# Reading a minibinder interface on dihydrolipoyl dehydrogenase

A histidine sits between a serine and a proline in a loop of our target, dihydrolipoyl dehydrogenase from *Chromohalobacter japonicus*. What does the surface around it ask of a 72-residue minibinder?

Target sequence: MDDTLRTRHPDIYAYGDIIGQAMFKHTSSYEGELAYRNSQGGAETVTYRANPHAVFSHPQIGAVGLTEAQCRDQGLDYATARVDYADIAKGRIVGAPPGFAKLIVERGSDRILDFHMIGPQAADLVHEVVIAMNAGGTAGLVRDSIHTHPSLPELVRAVFDSTA

Starting binder: GLYLGAGPDGEYVDSDDEEAFEAYFRNLRAYLKKYPEDTDDLVRIAIMRAEDYEEDQPEAVAKYKRRLRELQ

Backbone model:
Amino acid sequence: MDDTLRTRHPDIYAYGDIIGQAMFKHTSSYEGELAYRNSQGGAETVTYRANPHAVFSHPQIGAVGLTEAQCRDQGLDYATARVDYADIAKGRIVGAPPGFAKLIVERGSDRILDFHMIGPQAADLVHEVVIAMNAGGTAGLVRDSIHTHPSLPELVRAVFDSTA
Amino acid sequence: GLYLGAGPDGEYVDSDDEEAFEAYFRNLRAYLKKYPEDTDDLVRIAIMRAEDYEEDQPEAVAKYKRRLRELQ
């Protein structure tokens, strides 16, 4: 356990971006800043950074991407998937805690549209998907990566497998 | 009280700290505004985890469960 976090846990929690307004503001600020720089003669390409949302609680929540409503509003052709913690080996080893991972992918392109988790370590586990999205990877990047066994990241892999 | 996670200022949310407790629920409502289809699952999961502490902190658990059900 991190001594800094352990020393602070009885009185002080680690702060994450757990307010939706703050998350929206961070995304807006990046897009606004990039547009401003380009209007001043820059040549930067718009690079959408996947901006995760986390609640560090019991249960933890981690999320990144578009809601299903947003996917519909944009006319996207998408598939959804869900896998429960209790359905993977590590989940069963740790006592089949309640929780799940959900994924939205665009059909045809395999683009990752949304990913979120509710359950143990969800706020940490979301980050492999954040990185895959920021690298411009499709769902195949996650699906085809080797994940340690038994481990909670296998839940992430499993939900990506279910959209193959 | 129950430790529910980080509040807006990085503080742990103790369910006995009313200001932090309200901020925690504001965060849950913001999440559920984005993912309304998860409401019943989130409430069920949170209640199941809170019940792990029922023997030690029955009043805190009862308070938390009442507030969770209000999200539905």
């Amino acid at each position: 356990m991190d001594d800094t976090l352990r020393t602070r846990h009885p009185d002080i929690y680690a702060y994450g971006d757990i307010i939706g307004q703050a998350m929206f503001k961070h995304t807006s600020s990046y897009e606004g800043e990039l547009a401003y720089r380009n209007s001043q003669g820059g040549a930067e390409t718009v690079t959408y950074r996947a901006n995760p949302h986390a609640v560090f609680s019991h249960p933890q929540i981690g999320a990144v991407g578009l809601t299903e409503a947003q996917c519909r509003d944009q006319g996207l052709d998408y598939a959804t998937a869900r896998v429960d913690y209790a359905d993977i080996a590590k989940g069963r080893i740790v006592g089949a805690p309640p929780g799940f991972a959900k994924l939205i992918v665009e059909r045809g392109s395999d683009r990752i549209l949304d990913f979120h988790m509710i359950g143990p370590q969800a706020a940490d586990l979301v980050h492999e998907v954040v990185i895959a999205m920021n690298a411009g990877g499709t769902a195949g990047l996650v699906r085809d990566s080797i994940h340690t066994h038994p481990s909670l990241p296998e839940l992430v892999r499993a939900v990506f497998d279910s959209t193959a | 009280g129950l430790y529910l996670g980080a509040g807006p200022d990085g503080e742990y949310v103790d369910s006995d700290d009313e200001e932090a407790f309200e901020a925690y629920f504001r965060n849950l409502r913001a999440y559920l505004k984005k993912y309304p289809e998860d409401t019943d699952d989130l409430v069920r999961i949170a209640i199941m985890r809170a019940e792990d502490y029922e023997e030690d902190q029955p009043e805190a658990v009862a308070k938390y469960k009442r507030r969770l059900r209000e999200l539905q």

Every structure and outcome here comes from prediction, with no affinity measured. Each mutant alters the running best, initially the starting binder, which has no reliable placement on the target.

## 1. A6I + Y31R

What does A6I + Y31R do? Computed binding goes down. The binder's first strand gains bulk and its first helix trades a ring for a charge, but neither design docks convincingly, so contacts cannot tell us why.

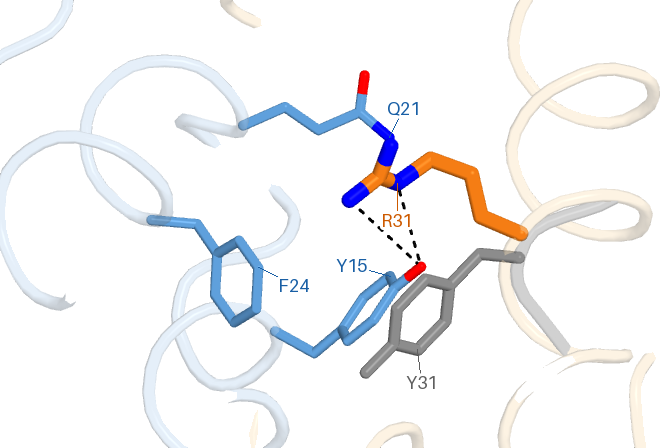
Y31R near target Y15, Q21 and F24, with the old side chain gray, the new one orange and target residues blue. Here and below, any dashes link polar atoms that lie close in one sampled model; some don't hold up in repeat predictions, and the text doesn't count them.

## 2. Y12F + L28K

How about Y12F + L28K? This mutant ranks lower than the start. The second strand loses a hydroxyl and the first helix gains a charge; with placement still uncertain, the cause stays open.

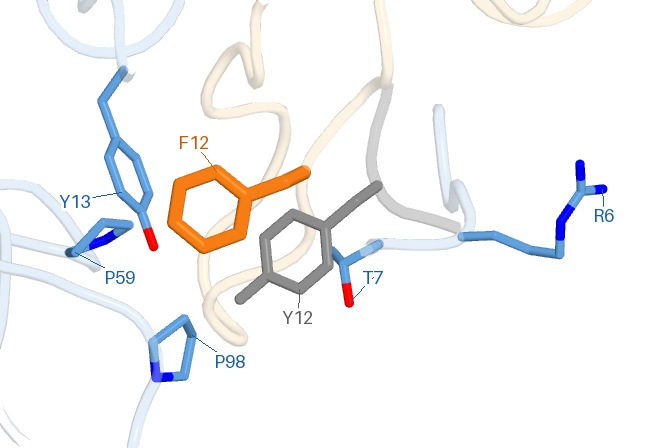
Y12F with target R6, T7, Y13, P59 and P98.

## 3. D38Y + M48A

Where does D38Y + M48A take us? Predicted affinity is higher, making this the running best. A definite pose emerges: the binder's loop residue Y38 lies against target F100, K102 and H116 and hydrogen-bonds to K102, while A48, in its second helix, meets target P98. A ring plausibly suits those aromatic neighbours, though either change could be responsible.

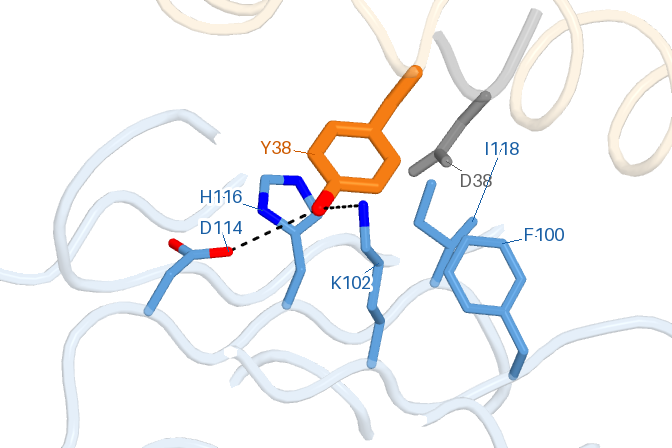
D38Y among target F100, K102 and H116.

## 4. G5E + Y24L

Does G5E + Y24L matter? Computed binding holds about level, and the running best stays. Leucine gives up tyrosine's packing on target S57 and its hydrogen bond to the H58 backbone, while glutamate only grazes that loop. As the binder shifts, new contacts from its first strand may offset the losses.

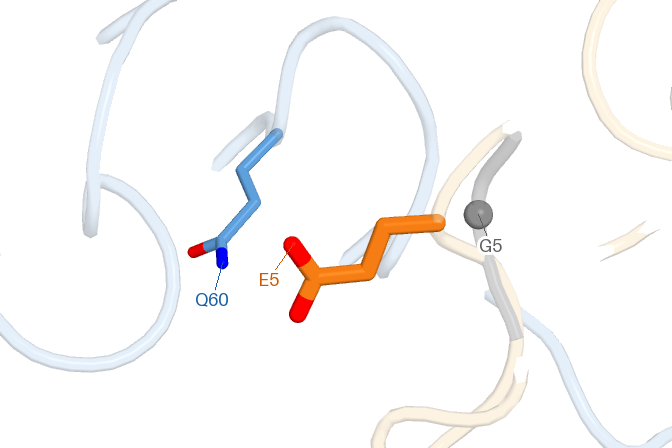
G5E beside target Q60.

## 5. G10I + Y38F

What follows from G10I + Y38F? Predicted affinity hardly moves, so neither change is kept. Isoleucine, in the second strand, finds no lasting partner. Phenylalanine loses the hydrogen bond to target K102 but retains the packing and reaches target I118, suggesting that the ring matters more than the hydroxyl.

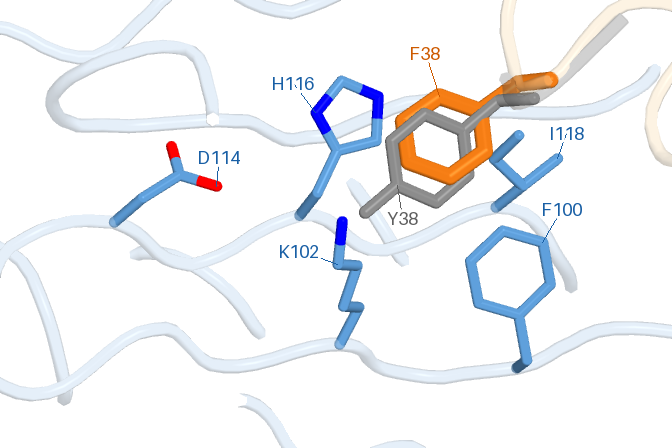
Y38F among target F100, K102, H116 and I118.

## 6. Y38R + A46V

And Y38R + A46V? Computed binding goes down sharply, and the pose becomes uncertain. Arginine would replace the ring with positive charge beside target K102. Valine adds bulk where alanine just brushed target H58 and P59, so both are suspects.

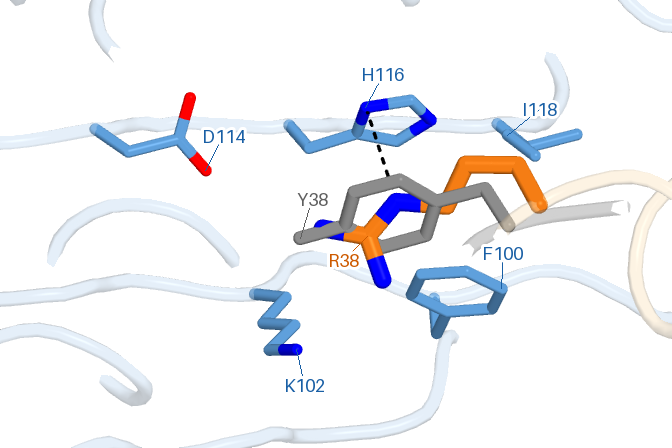
Y38R with target F100, K102 and H116.

## 7. D41I + A46Q

What would you expect of D41I + A46Q, both in the second helix? The mutant ranks far lower, with no dependable placement. Isoleucine cannot make aspartate's salt bridge to target R82, and glutamine may crowd target P59.

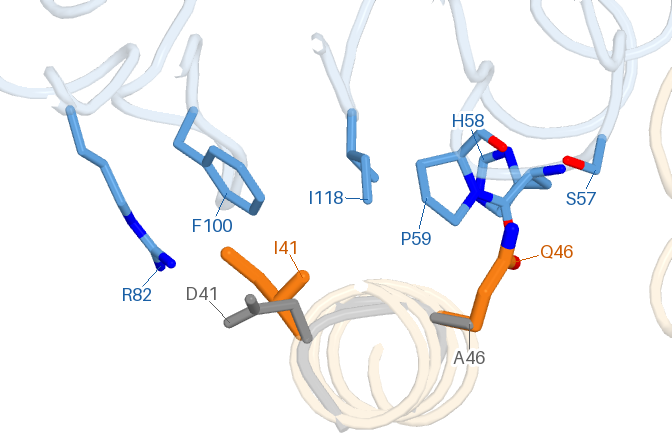
D41I + A46Q with target H58, P59, R82 and F100.

## 8. A6M + Y24S

Which way does A6M + Y24S go? It is predicted to improve binding and becomes the running best. Methionine keeps alanine's backbone hydrogen bond with target F56, while serine loses tyrosine's bond to target H58 and only skims S57. The pose shifts, but these contacts do not explain the gain.

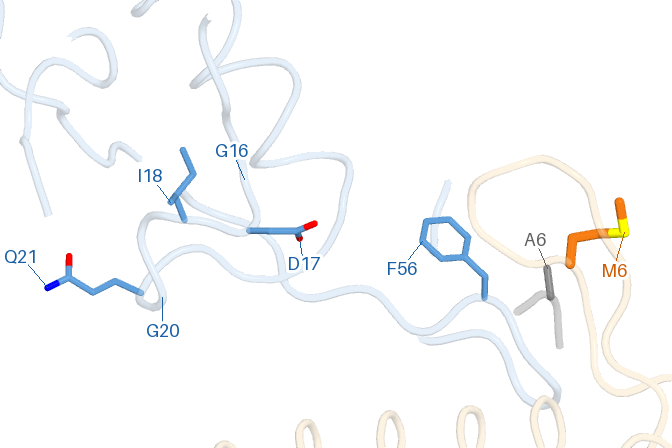
A6M near target D17, I18, Q21 and F56.

## 9. L4I + L42Y

How does L4I + L42Y fare? Predicted affinity is lower. Isoleucine preserves the strand's backbone bond to target H58 but loses leucine's packing there. Tyrosine adds hydrogen bonds to target S57 and the P59 backbone, yet the binder moves and its Y35 leaves target A63. Added bonds need not pay for a disturbed fit.

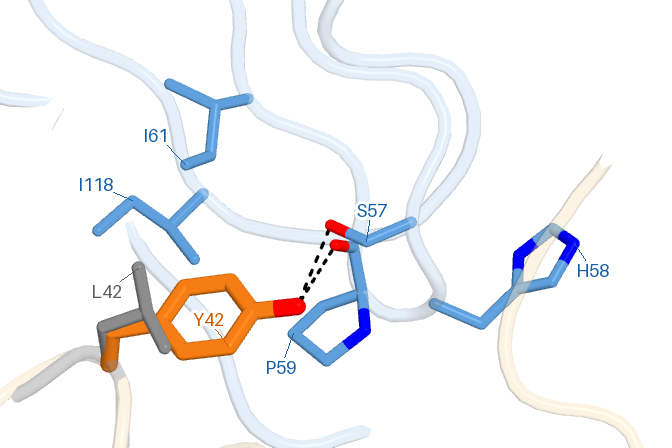
L42Y among target S57, P59, I61 and I118.

## 10. R44W + R49F

What if the second helix takes R44W + R49F? Computed binding falls steeply. Tryptophan removes a like charge near target R82 but makes no stable contact, and phenylalanine extends packing from target H58 to nearby prolines. Both sound harmless, and the contacts leave the loss unexplained.

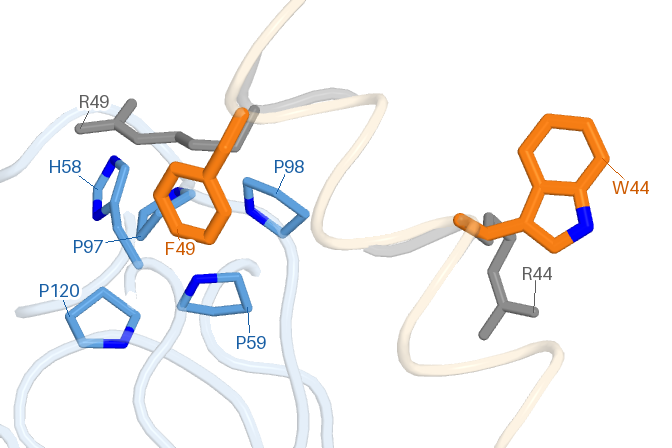
R44W + R49F with target H58, P59, P97, P98 and P120.

## 11. A30H + Y38N

Where does A30H + Y38N land? Far lower in the ranking, without a trustworthy pose. Small, polar asparagine probably cannot replace the ring against target F100, K102 and H116, although histidine also enlarges a first-helix position that lightly touched target H53.

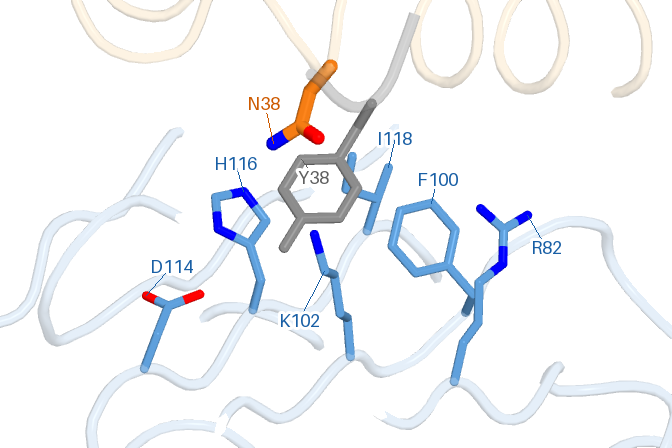
Y38N with target F100, K102 and H116.

## 12. E37H + A46W

What comes of E37H + A46W? Predicted affinity is much lower. Histidine, in the binder's loop, settles against target T67, which glutamate only grazed. Tryptophan keeps alanine's contact with target P59 and bonds to the H58 backbone, but the binder sits differently, perhaps because the earlier pose lacks room.

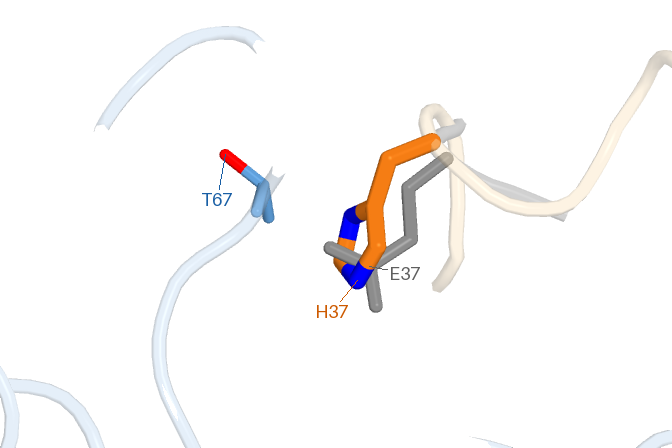
E37H beside target T67.

## 13. Y31F + I45Y

Your guess for Y31F + I45Y? It is predicted to impair binding severely, and no clear pose remains. Phenylalanine lacks the hydroxyl that bonded to target H116. Tyrosine may be too large where isoleucine fitted against target P98, G99, F100 and I118. We cannot separate the effects.

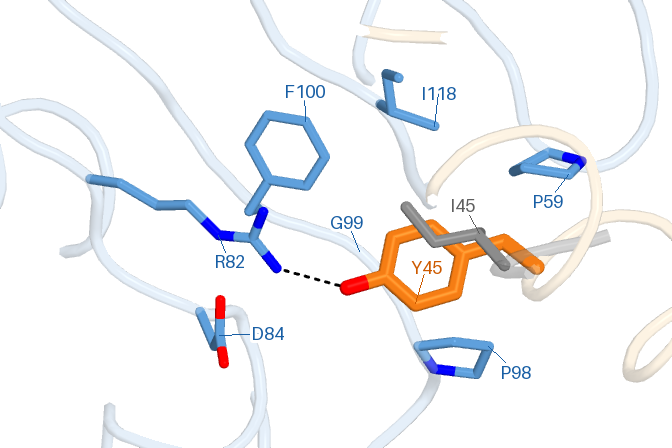
I45Y with target P98, G99, F100 and I118.

## 14. P8G + Y64F

What happens with P8G + Y64F? Computed binding goes down. The third helix loses its hydrogen bond to the backbone of target H58. Glycine, scarcely reaching target F56, may also loosen a binder loop that proline stiffened.

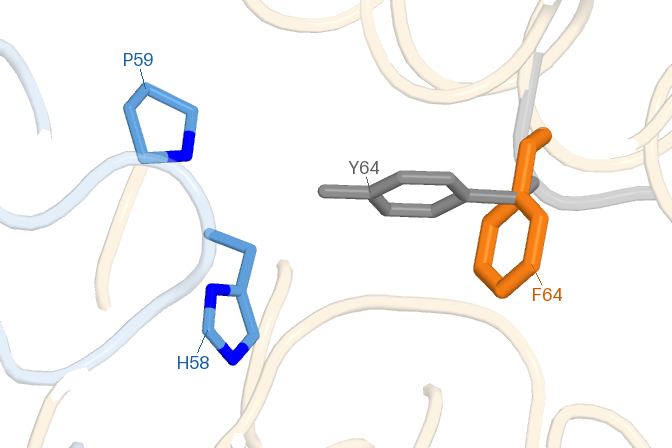
Y64F near target H58 and P59.

## 15. P8K + A46L

How does P8K + A46L compare? It ranks lower. Lysine, like proline, has no steady partner. Leucine still meets target P59, but its bulk may displace the binder, whose Y31, Y35 and I45 lose contact with target H53, A63 and G99, respectively.

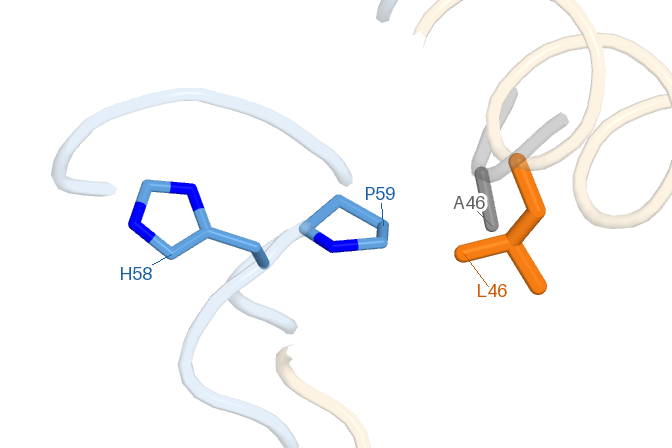
A46L beside target H58 and P59.

## 16. P8W + Y38D

What does P8W + Y38D bring? A large drop in predicted affinity. Aspartate forms a salt bridge with target K102 and a hydrogen bond to H116, but the ring's packing there and on F100 disappears, and binder Y31 lets go of target H116. Since tryptophan makes no lasting contact, the missing ring is the likelier cause.

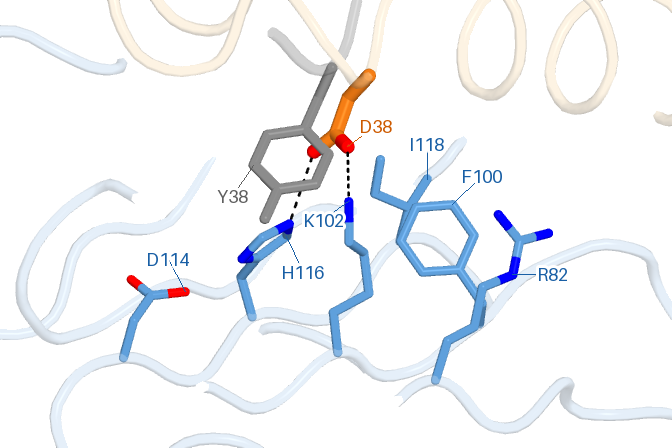
Y38D among target F100, K102, H116 and I118.

## 17. S24Y + I45V

How about S24Y + I45V? Computed binding goes up greatly, and this becomes the running best. The restored tyrosine again rests on target S57 and bonds to the H58 backbone. Valine trades target F100 for P59 while keeping P98, G99 and I118. The binder shifts, its K34 engaging target H53 as its Y64 releases H58. A smaller side chain may let the helix seat better, but the credit belongs to the pair.

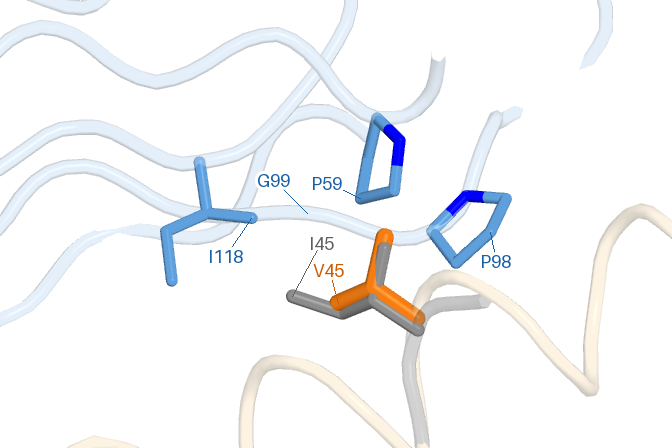
I45V among target P59, P98, G99 and I118.

## 18. Y31I + E37Q

What do you expect from Y31I + E37Q? It ranks far lower. Isoleucine keeps target V55 but loses tyrosine's contacts with I61 and H116. Glutamine removes a like charge near target E68, along with the bond to its backbone and the salt bridge to target K102. Backbone bonds from the binder's first strand also vanish, so the damage appears widespread.

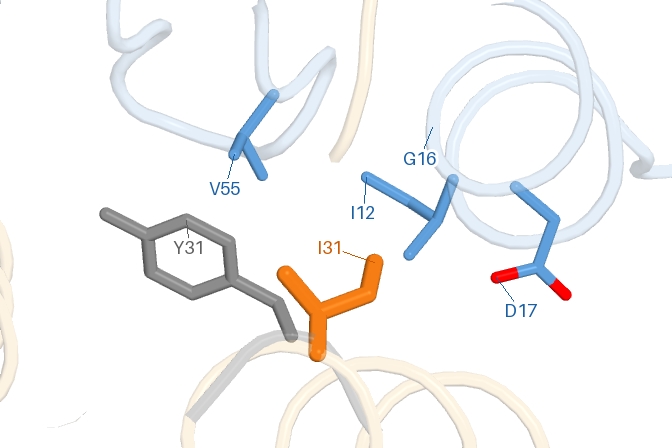
Y31I with target I12, G16, D17 and V55.

## What does this target want?

The best design overall is mutant 17, which carries A6M + D38Y + I45V + M48A and ranks far above the start.

Final binder: GLYLGMGPDGEYVDSDDEEAFEAYFRNLRAYLKKYPEYTDDLVRVAIARAEDYEEDQPEAVAKYKRRLRELQ

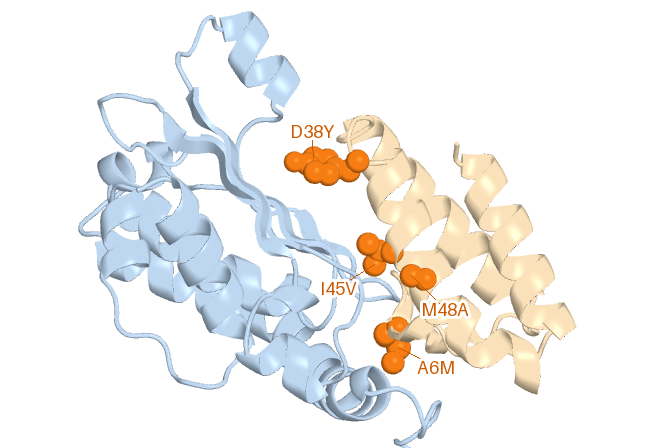
The final complex, with the target pale blue, the binder pale orange and side chains differing from the start as orange spheres.

The predictions most clearly favor an aromatic ring at binder position 38, against target F100, K102, H116 and I118. Tyrosine and phenylalanine both appear to serve, whereas mutants bringing in arginine, asparagine or aspartate rank far lower.

Because the changes come in pairs, each preference is an inference. In the binder's first helix, the predictions favor Y31, which packs and hydrogen-bonds at target H116. In its second, they favor acidic D41 opposite target R82, and compact nonpolar V45, A46 and A48 against target P59 and P98. The best design also holds the target's S57–H58 loop through the backbone of binder L4 and M6 and through binder Y24, though that tyrosine is dispensable in some mutants.

What should we avoid? The predictions disfavor enlarging binder position 46, where every replacement accompanies a loss, and, more tentatively, placing large rings at 42, 44, 45 or 49. They favor a second helix that fits closely over one that merely offers more contacts.